Engineer: How does a nanobody grip a largely helical surface where hydrophobic side chains lie among acidic and basic ones? The target is a winged helix DNA-binding domain-containing protein from Pseudonocardia.

Target sequence: MAEPPADARLVPLLLDPTRLRIATALVATDEADFGAVRDRVGLTDSALSTQLKALAAADLITSRREPTGTAGRTWIGLTPQGREQVGAHIMALREIGSDASPGGPGHA

Starting nanobody: DVQLQESGGGSVQAGGSLTLSCTASGLTGRSSIMGWYRQAPGKERELIATISYLGSTSYKDSVQGRFIITRDNTGDNTKSTVTLQMNRLKPEDTAVYYCNTFDIATLEDTWGQGTRVTVSS

A model of the two together, with the target as the first chain:
Amino acid sequence: MAEPPADARLVPLLLDPTRLRIATALVATDEADFGAVRDRVGLTDSALSTQLKALAAADLITSRREPTGTAGRTWIGLTPQGREQVGAHIMALREIGSDASPGGPGHA
Amino acid sequence: DVQLQESGGGSVQAGGSLTLSCTASGLTGRSSIMGWYRQAPGKERELIATISYLGSTSYKDSVQGRFIITRDNTGDNTKSTVTLQMNRLKPEDTAVYYCNTFDIATLEDTWGQGTRVTVSS
Repeated sequence: MAEPPADARLVPLLLDPTRLRIATALVATDEADFGAVRDRVGLTDSALSTQLKALAAADLITSRREPTGTAGRTWIGLTPQGREQVGAHIMALREIGSDASPGGPGHA
Repeated sequence: DVQLQESGGGSVQAGGSLTLSCTASGLTGRSSIMGWYRQAPGKERELIATISYLGSTSYKDSVQGRFIITRDNTGDNTKSTVTLQMNRLKPEDTAVYYCNTFDIATLEDTWGQGTRVTVSS
């Protein structure tokens, strides 16, 4: 049976560029500081918080509040499911991007 | 910097089995997808199997059910060993097989030097 098309393996929520940038910022480590993610993706606190709610509702991320310090810190991480889905999404995009191979079926 | 060490190639008669191994070191975190590509003479390199850090796999149809990819990660996330068990080999599986890591955080590839597999009828 043929491998499913790359677009069928895309994650709809990650088609939004902002959510994709947030997700990729989270893949490098187990957890990332809210402020570090905000600064890396160039969002306001409220804009990032809104995007994180969408991602959390889809079980792609979790957060925890660090009890140390008076203000507390929020740490964000991909869930195991989220990490798998981000990887699958990026691999699918990479396959779509490589379809222009000169030797491909539509060449001649 | 990620480094790959490949092993396990060689010659086998049709119907036989071979195991390829690839150890990646210098990994940072849990963001690498590892896999195997192959290139037969006169053909383009093709992806044949991938495995995510958590063990999720994907296979090209021509090897599905015959090849099995597995992955062991070290607890500190700096090394992974990926194994490709190739069963019921056919002459059309003859190719140079390349181990690959792709880091989804950095979008960087690292490639092995290639391991020749020859399947004779």

Analyst: It has to cover the nonpolar atoms while finding partners for nearby charges. All structures and binding effects here are model predictions, and experiments might show otherwise. Numbering runs sequentially along each chain, with no antibody scheme.

Engineer: Each mutant changes the nanobody, building on the best design so far. Is valine in place of Phe102 deleterious to binding?

Analyst: Yes, it is predicted to be severely deleterious. The CDR3 phenylalanine rests against target Ile90, Met91 and Arg94, and the mutant has no reliable pose. Valine is probably too small to cover that patch.

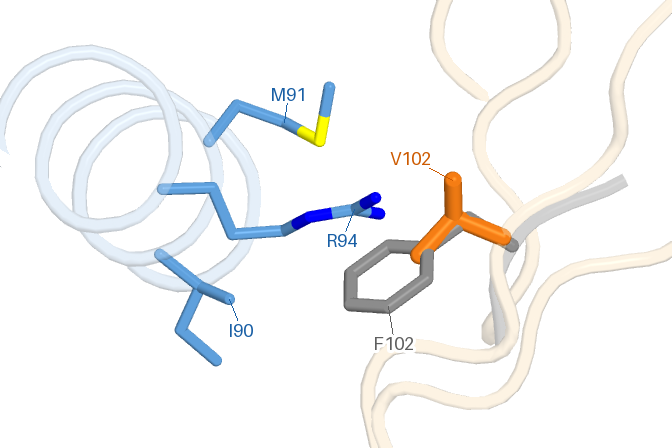
Valine in place of Phe102 beside target Ile90, Met91 and Arg94, with the old side chain gray, the new orange and the target's residues blue. Throughout, dashed lines are the polar contacts of just the one model drawn; the text counts only contacts that most of the models share.

Engineer: Tyrosine in place of Ala105: good idea or bad idea?

Analyst: Bad idea; predicted binding drops sharply. This CDR3 alanine nestles against target Val27 and Ala28, where a ring may not fit. The mutant cannot be placed with confidence.

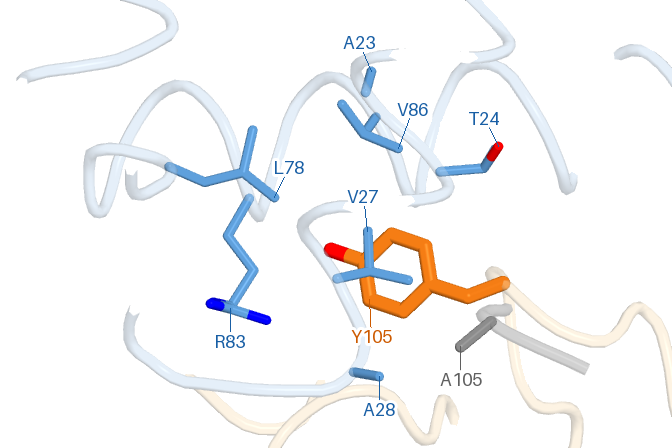
Tyrosine in place of Ala105, overlaid on the earlier pose near target Val27, Ala28 and Arg83.

Engineer: Would alanine in place of Leu54, with asparagine in place of Ser56, help or hurt?

Analyst: Hurt, and badly, in the prediction. In CDR2, Leu54 leans on target Glu84 and Ser56 grazes it. No dependable pose remains. Lost leucine bulk could matter, but the changes cannot be separated.

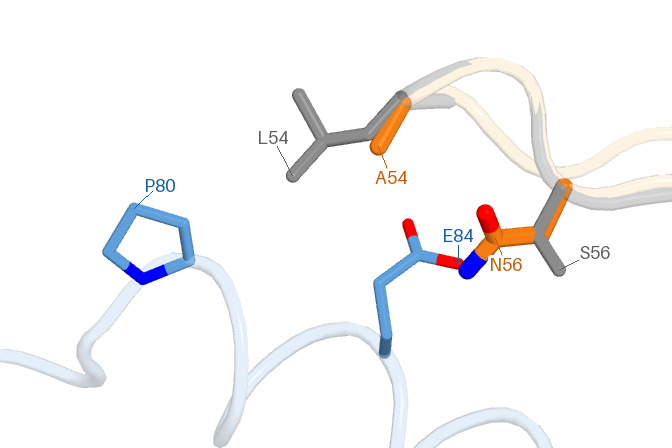
Alanine in place of Leu54 and asparagine in place of Ser56, overlaid on the earlier pose near target Pro80 and Glu84.

Engineer: Briefly: leucine in place of Tyr53, and binding?

Analyst: Improves it, as modelled, giving a new best design so far. The CDR2 tyrosine has no lasting target contact, while leucine brushes target Glu84 and binder Arg30 gains contact with target Thr29. The smaller side chain may let the loops settle closer.

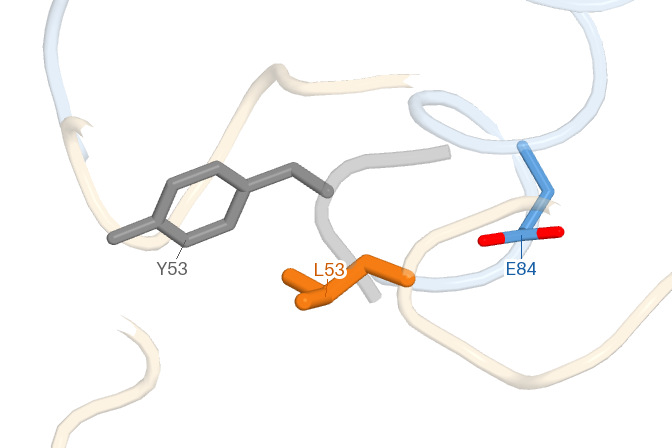
Leucine in place of Tyr53, near target Glu84.

Engineer: Tell me if phenylalanine in place of Gly29 compromises binding.

Analyst: Yes, predicted binding is compromised. Neither residue holds a target contact from this CDR1 position. Binder Thr28, Ser31 and Leu53 gain contacts, but Ala105 leaves target Val27 and Ala28, so the effect looks indirect.

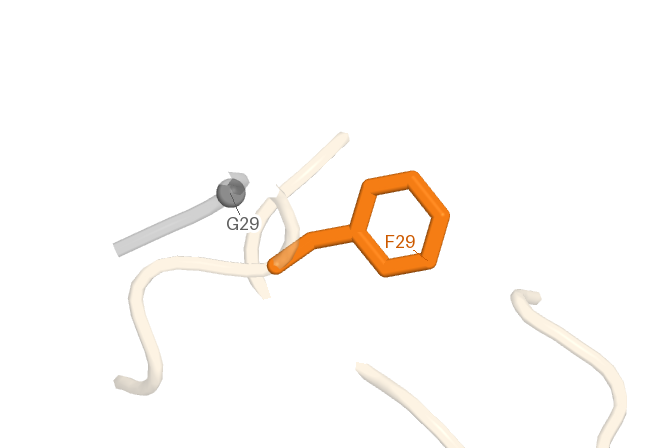
Phenylalanine in place of Gly29, with the old binder overlaid on the new pose and no target residue close enough to draw.

Engineer: Is valine in place of Ala105 deleterious?

Analyst: Yes, strongly so in the prediction, with no trustworthy pose. Even a small branched side chain seems too much for the space beside target Val27 and Ala28.

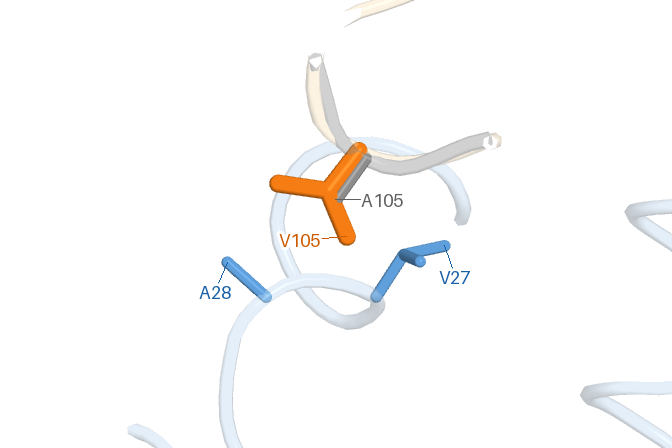
Valine in place of Ala105, overlaid on the earlier pose near target Val27 and Ala28.

Engineer: Valine in place of Ile33: good or bad for binding?

Analyst: Bad; computed affinity falls. The CDR1 isoleucine lies against target Gly87 and Met91, and valine, a carbon shorter, holds neither steadily. A new hydrogen bond from binder Tyr37 to target Arg94 apparently cannot compensate.

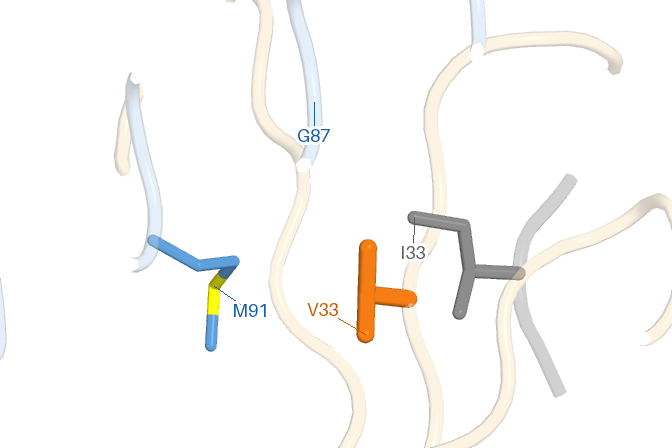
Valine in place of Ile33, near target Gly87 and Met91.

Engineer: Would asparagine in place of both Thr28 and Ser31 help or hurt?

Analyst: Hurt, by a large predicted margin, leaving the pose uncertain. In CDR1, Thr28 has no stable target contact and Ser31 only skims target Val27, so the old contacts do not explain it.

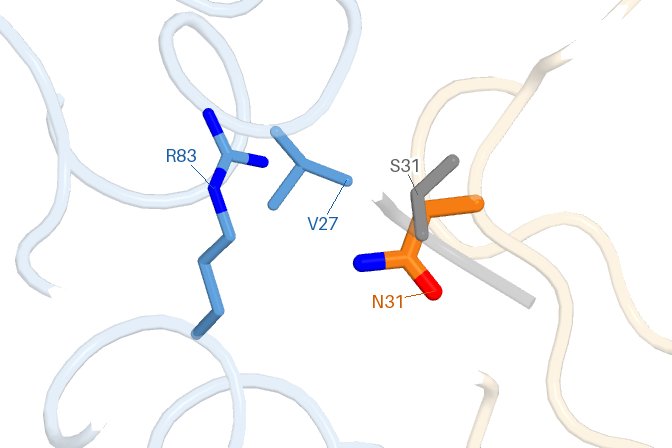
Asparagine in place of Ser31, near target Val27 and Arg83.

Engineer: Briefly: proline in place of Arg30, with glutamate in place of Asp109?

Analyst: The pair greatly impairs predicted binding, and no convincing pose emerges. Arg30 in CDR1 forms a salt bridge with target Asp30 and hydrogen-bonds to the backbone of target Ala28; proline's side chain can do neither. Asp109 in CDR3 pairs with target Arg94, and glutamate keeps the charge but lengthens the reach. Either change could be responsible.

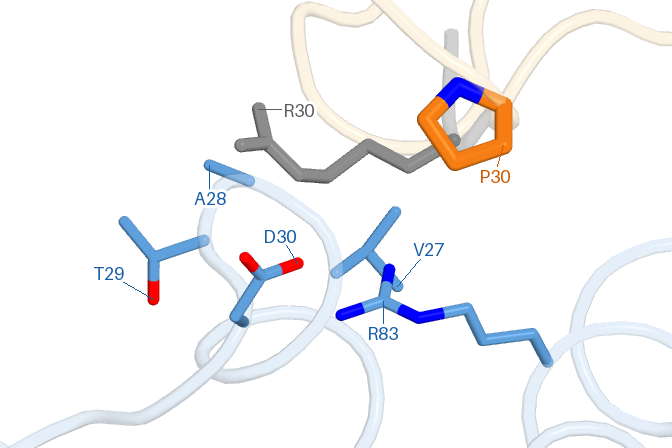
Proline in place of Arg30, overlaid on the earlier pose near target Ala28, Thr29, Asp30 and Arg83.

Engineer: Tell me if leucine in place of Ile33 compromises binding.

Analyst: Yes, heavily, by prediction, and the pose becomes unreliable. Leucine matches isoleucine in size but branches farther out, so the fit against target Gly87 and Met91 probably depends on shape too.

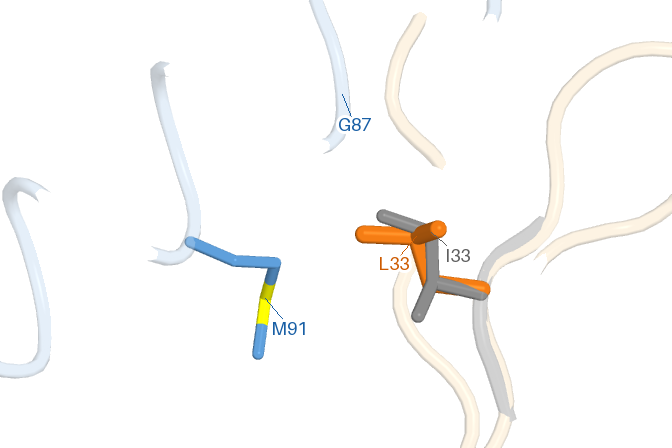
Leucine in place of Ile33, overlaid on the earlier pose near target Gly87 and Met91.

Engineer: Is valine in place of Ile33, with glycine in place of Ser56, deleterious?

Analyst: Yes, it is predicted to be. Valine keeps target Met91 this time but misses Gly87, and glycine gives up the hydrogen bond Ser56 now makes to target Glu84. The bond from binder Tyr37 to target Arg94 reappears. Valine alone already does worse, so glycine's share is unclear.

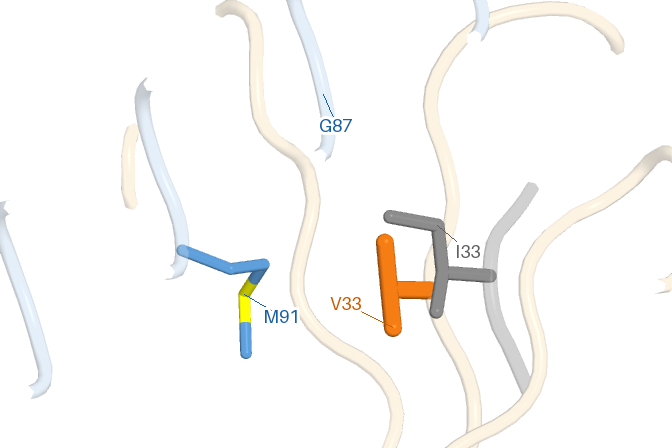
Valine in place of Ile33, beside target Gly87 and Met91.

Engineer: Threonine in place of Leu54: good idea or bad?

Analyst: Bad; modelled binding drops. Leucine touches target Pro80 and Glu84, and its backbone hydrogen-bonds to Glu84. Threonine still contacts and bonds to Glu84 but loses Pro80, while binder Arg30 stops resting on target Arg83. Nonpolar reach seems to matter here.

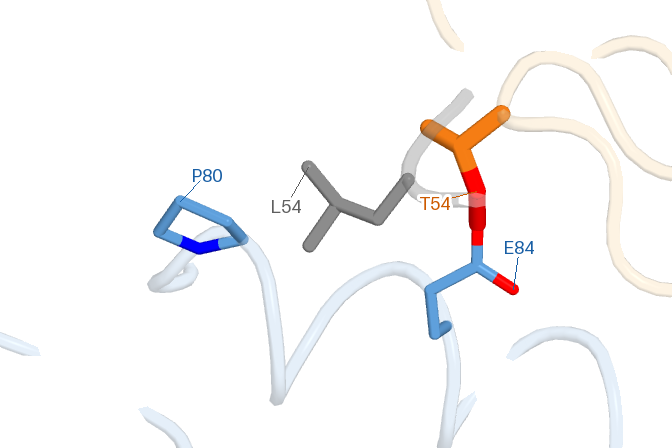
Threonine in place of Leu54, near target Pro80 and Glu84.

Engineer: Would glutamate in place of Thr50 help or hurt?

Analyst: Hurt, the prediction says. The CDR2 threonine hardly reaches target Met91; glutamate presses against it and forms a salt bridge with target Arg94. But the pose shifts: despite gains elsewhere, binder Ile33 and Ile104 lose target Gly87, and Phe102 loses Met91. That disturbed packing may outweigh the bridge.

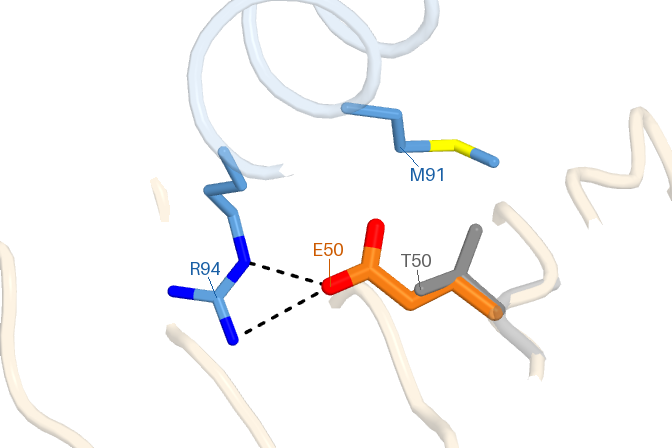
Glutamate in place of Thr50, near target Met91 and Arg94, with the old binder overlaid on the new pose.

Engineer: Briefly: asparagine in place of Ser31, alone?

Analyst: It improves predicted binding and is carried forward. Where serine only skims target Val27, the longer amide hydrogen-bonds to that residue's backbone and to target Arg83. This suggests the earlier double mutant suffers from Asn28 or from the combination.

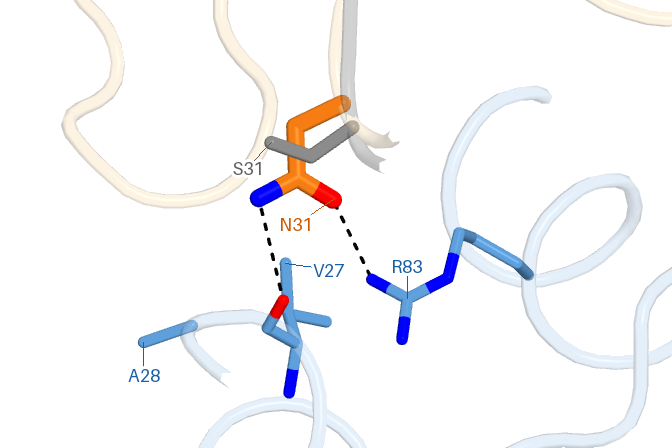
Asparagine in place of Ser31, beside target Val27, Ala28 and Arg83.

Engineer: Tell me if lysine in place of Leu53 compromises binding.

Analyst: Yes, predicted binding is badly compromised, with no credible pose. Leucine's light touch on target Glu84 explains little. That acid might seem to invite lysine, but nearby target Arg83 could repel it.

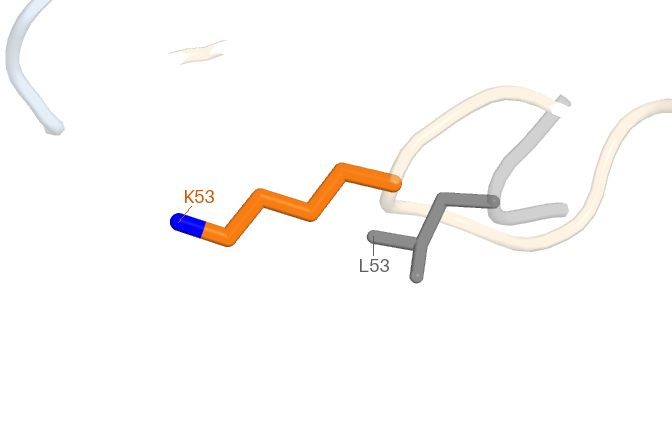
Lysine in place of Leu53, with no target residue close enough to draw.

Engineer: Is histidine in place of Phe102 deleterious?

Analyst: Yes, the computed loss is large and the pose unresolved. Histidine keeps a ring but is smaller and more polar. Together with valine, it suggests that target Ile90, Met91 and Arg94 need a broad hydrophobic face.

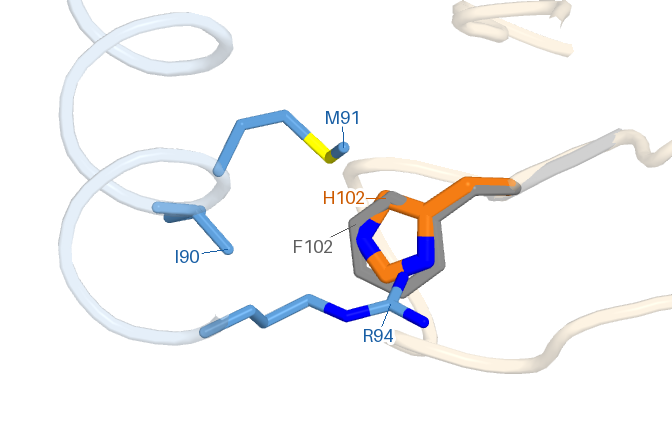
Histidine in place of Phe102, overlaid on the earlier pose near target Ile90, Met91 and Arg94.

Engineer: Arginine in place of Ser52, with tyrosine in place of Leu53: good or bad?

Analyst: Bad; expected affinity falls steeply. In CDR2, arginine trades serine's hydrogen bond to target Glu84 for a salt bridge and reaches target Gly87 and Ala88. Tyrosine, like leucine, just brushes Glu84, and framework Glu44 loses target Pro102. The pair undoes an earlier gain at position 53, but the contacts hardly explain so large a drop.

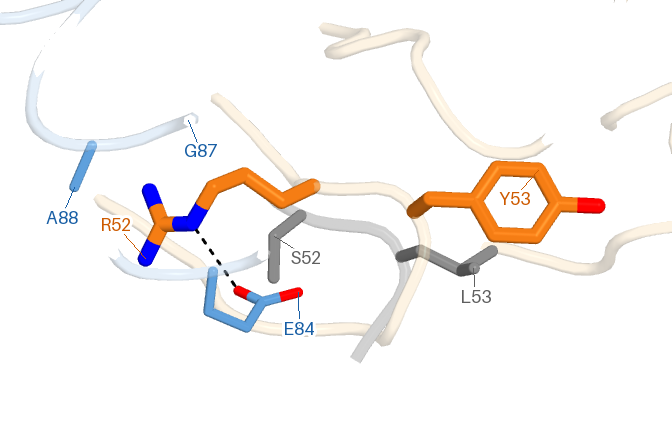
Arginine in place of Ser52 and tyrosine in place of Leu53, near target Glu84, Gly87 and Ala88.

Engineer: Would tyrosine in place of Ala105 help or hurt, now that the binder has Leu53 and Asn31?

Analyst: Hurt, with another large predicted loss and no settled pose. The space alanine occupies beside target Val27 and Ala28 still appears too tight.

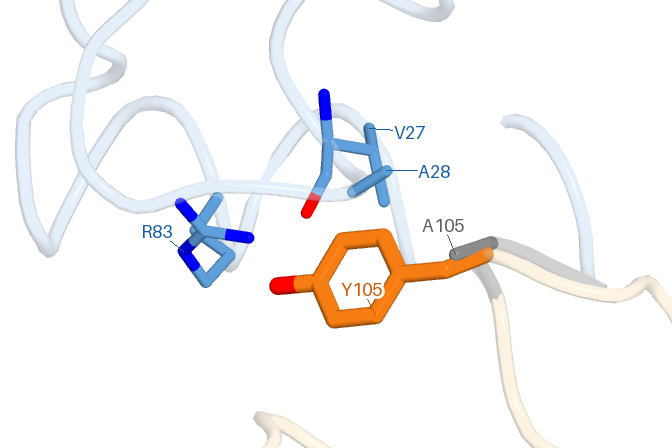
Tyrosine in place of Ala105, overlaid on the earlier pose near target Val27, Ala28 and Arg83.

Engineer: Briefly: phenylalanine in place of Gly29, with threonine in place of Ser56?

Analyst: The pair improves predicted binding, and both changes are kept. Position 29 still makes no steady target contact, and threonine merely grazes target Glu84 where serine hydrogen-bonds. Elsewhere, binder Leu53 gains contact with target Arg83 and a backbone hydrogen bond to Glu84, and binder Leu107 meets target Ile90, though Ala105 loses target Ala28. Phenylalanine alone hurts an earlier design and threonine is untested alone, so neither can take the credit.

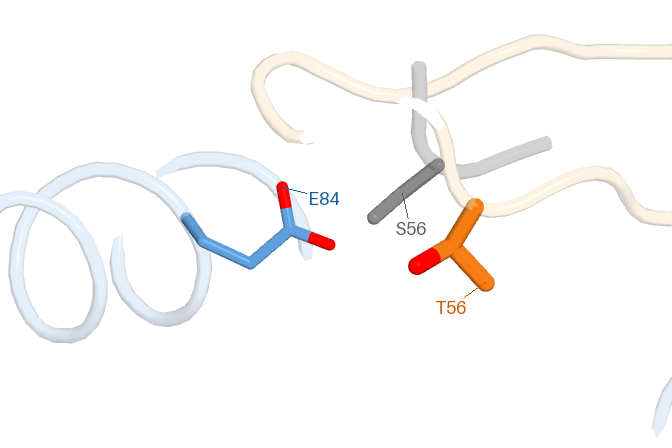
Threonine in place of Ser56, near target Glu84.

Engineer: Which design is best overall?

Analyst: That last mutant, carrying Phe29, Asn31, Leu53 and Thr56. It is predicted to bind far better than the start, with moderate confidence in the interface.

Final sequence: DVQLQESGGGSVQAGGSLTLSCTASGLTFRNSIMGWYRQAPGKERELIATISLLGTTSYKDSVQGRFIITRDNTGDNTKSTVTLQMNRLKPEDTAVYYCNTFDIATLEDTWGQGTRVTVSS

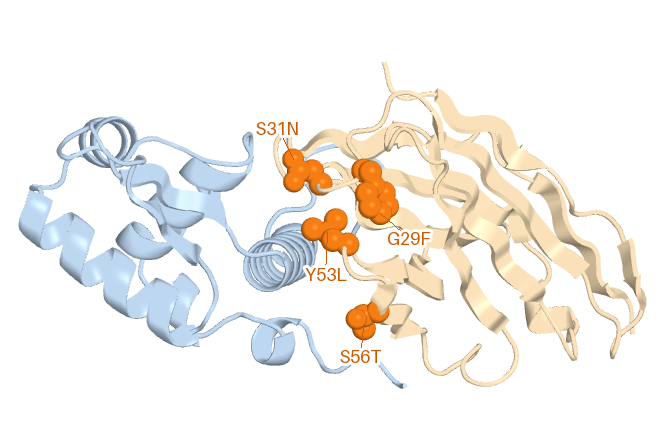
The final complex, with the target pale blue, the binder pale orange and side chains that differ from the start as orange spheres.

Engineer: What does this target want from a binder?

Analyst: The predictions favor a closely fitted hydrophobic core: binder Phe102 over target Ile90, Met91 and Arg94, and binder Ile33 against target Gly87 and Met91, supported by binder Ile104 and Leu107. Around it, they favor binder Asn31 bonding to target Val27 and Arg83, and leucines at binder positions 53 and 54, whose backbones join Ser52 in bonding to target Glu84. Binder Arg30 and Asp109 keep salt bridges to target Asp30 and Arg94, though neither is tested alone.

They disfavor enlarging binder Ala105, reshaping Ile33, and making Phe102 or Leu54 smaller or more polar. Adding charge to CDR2 also fares poorly in each mutant that tries it, even when a new salt bridge forms.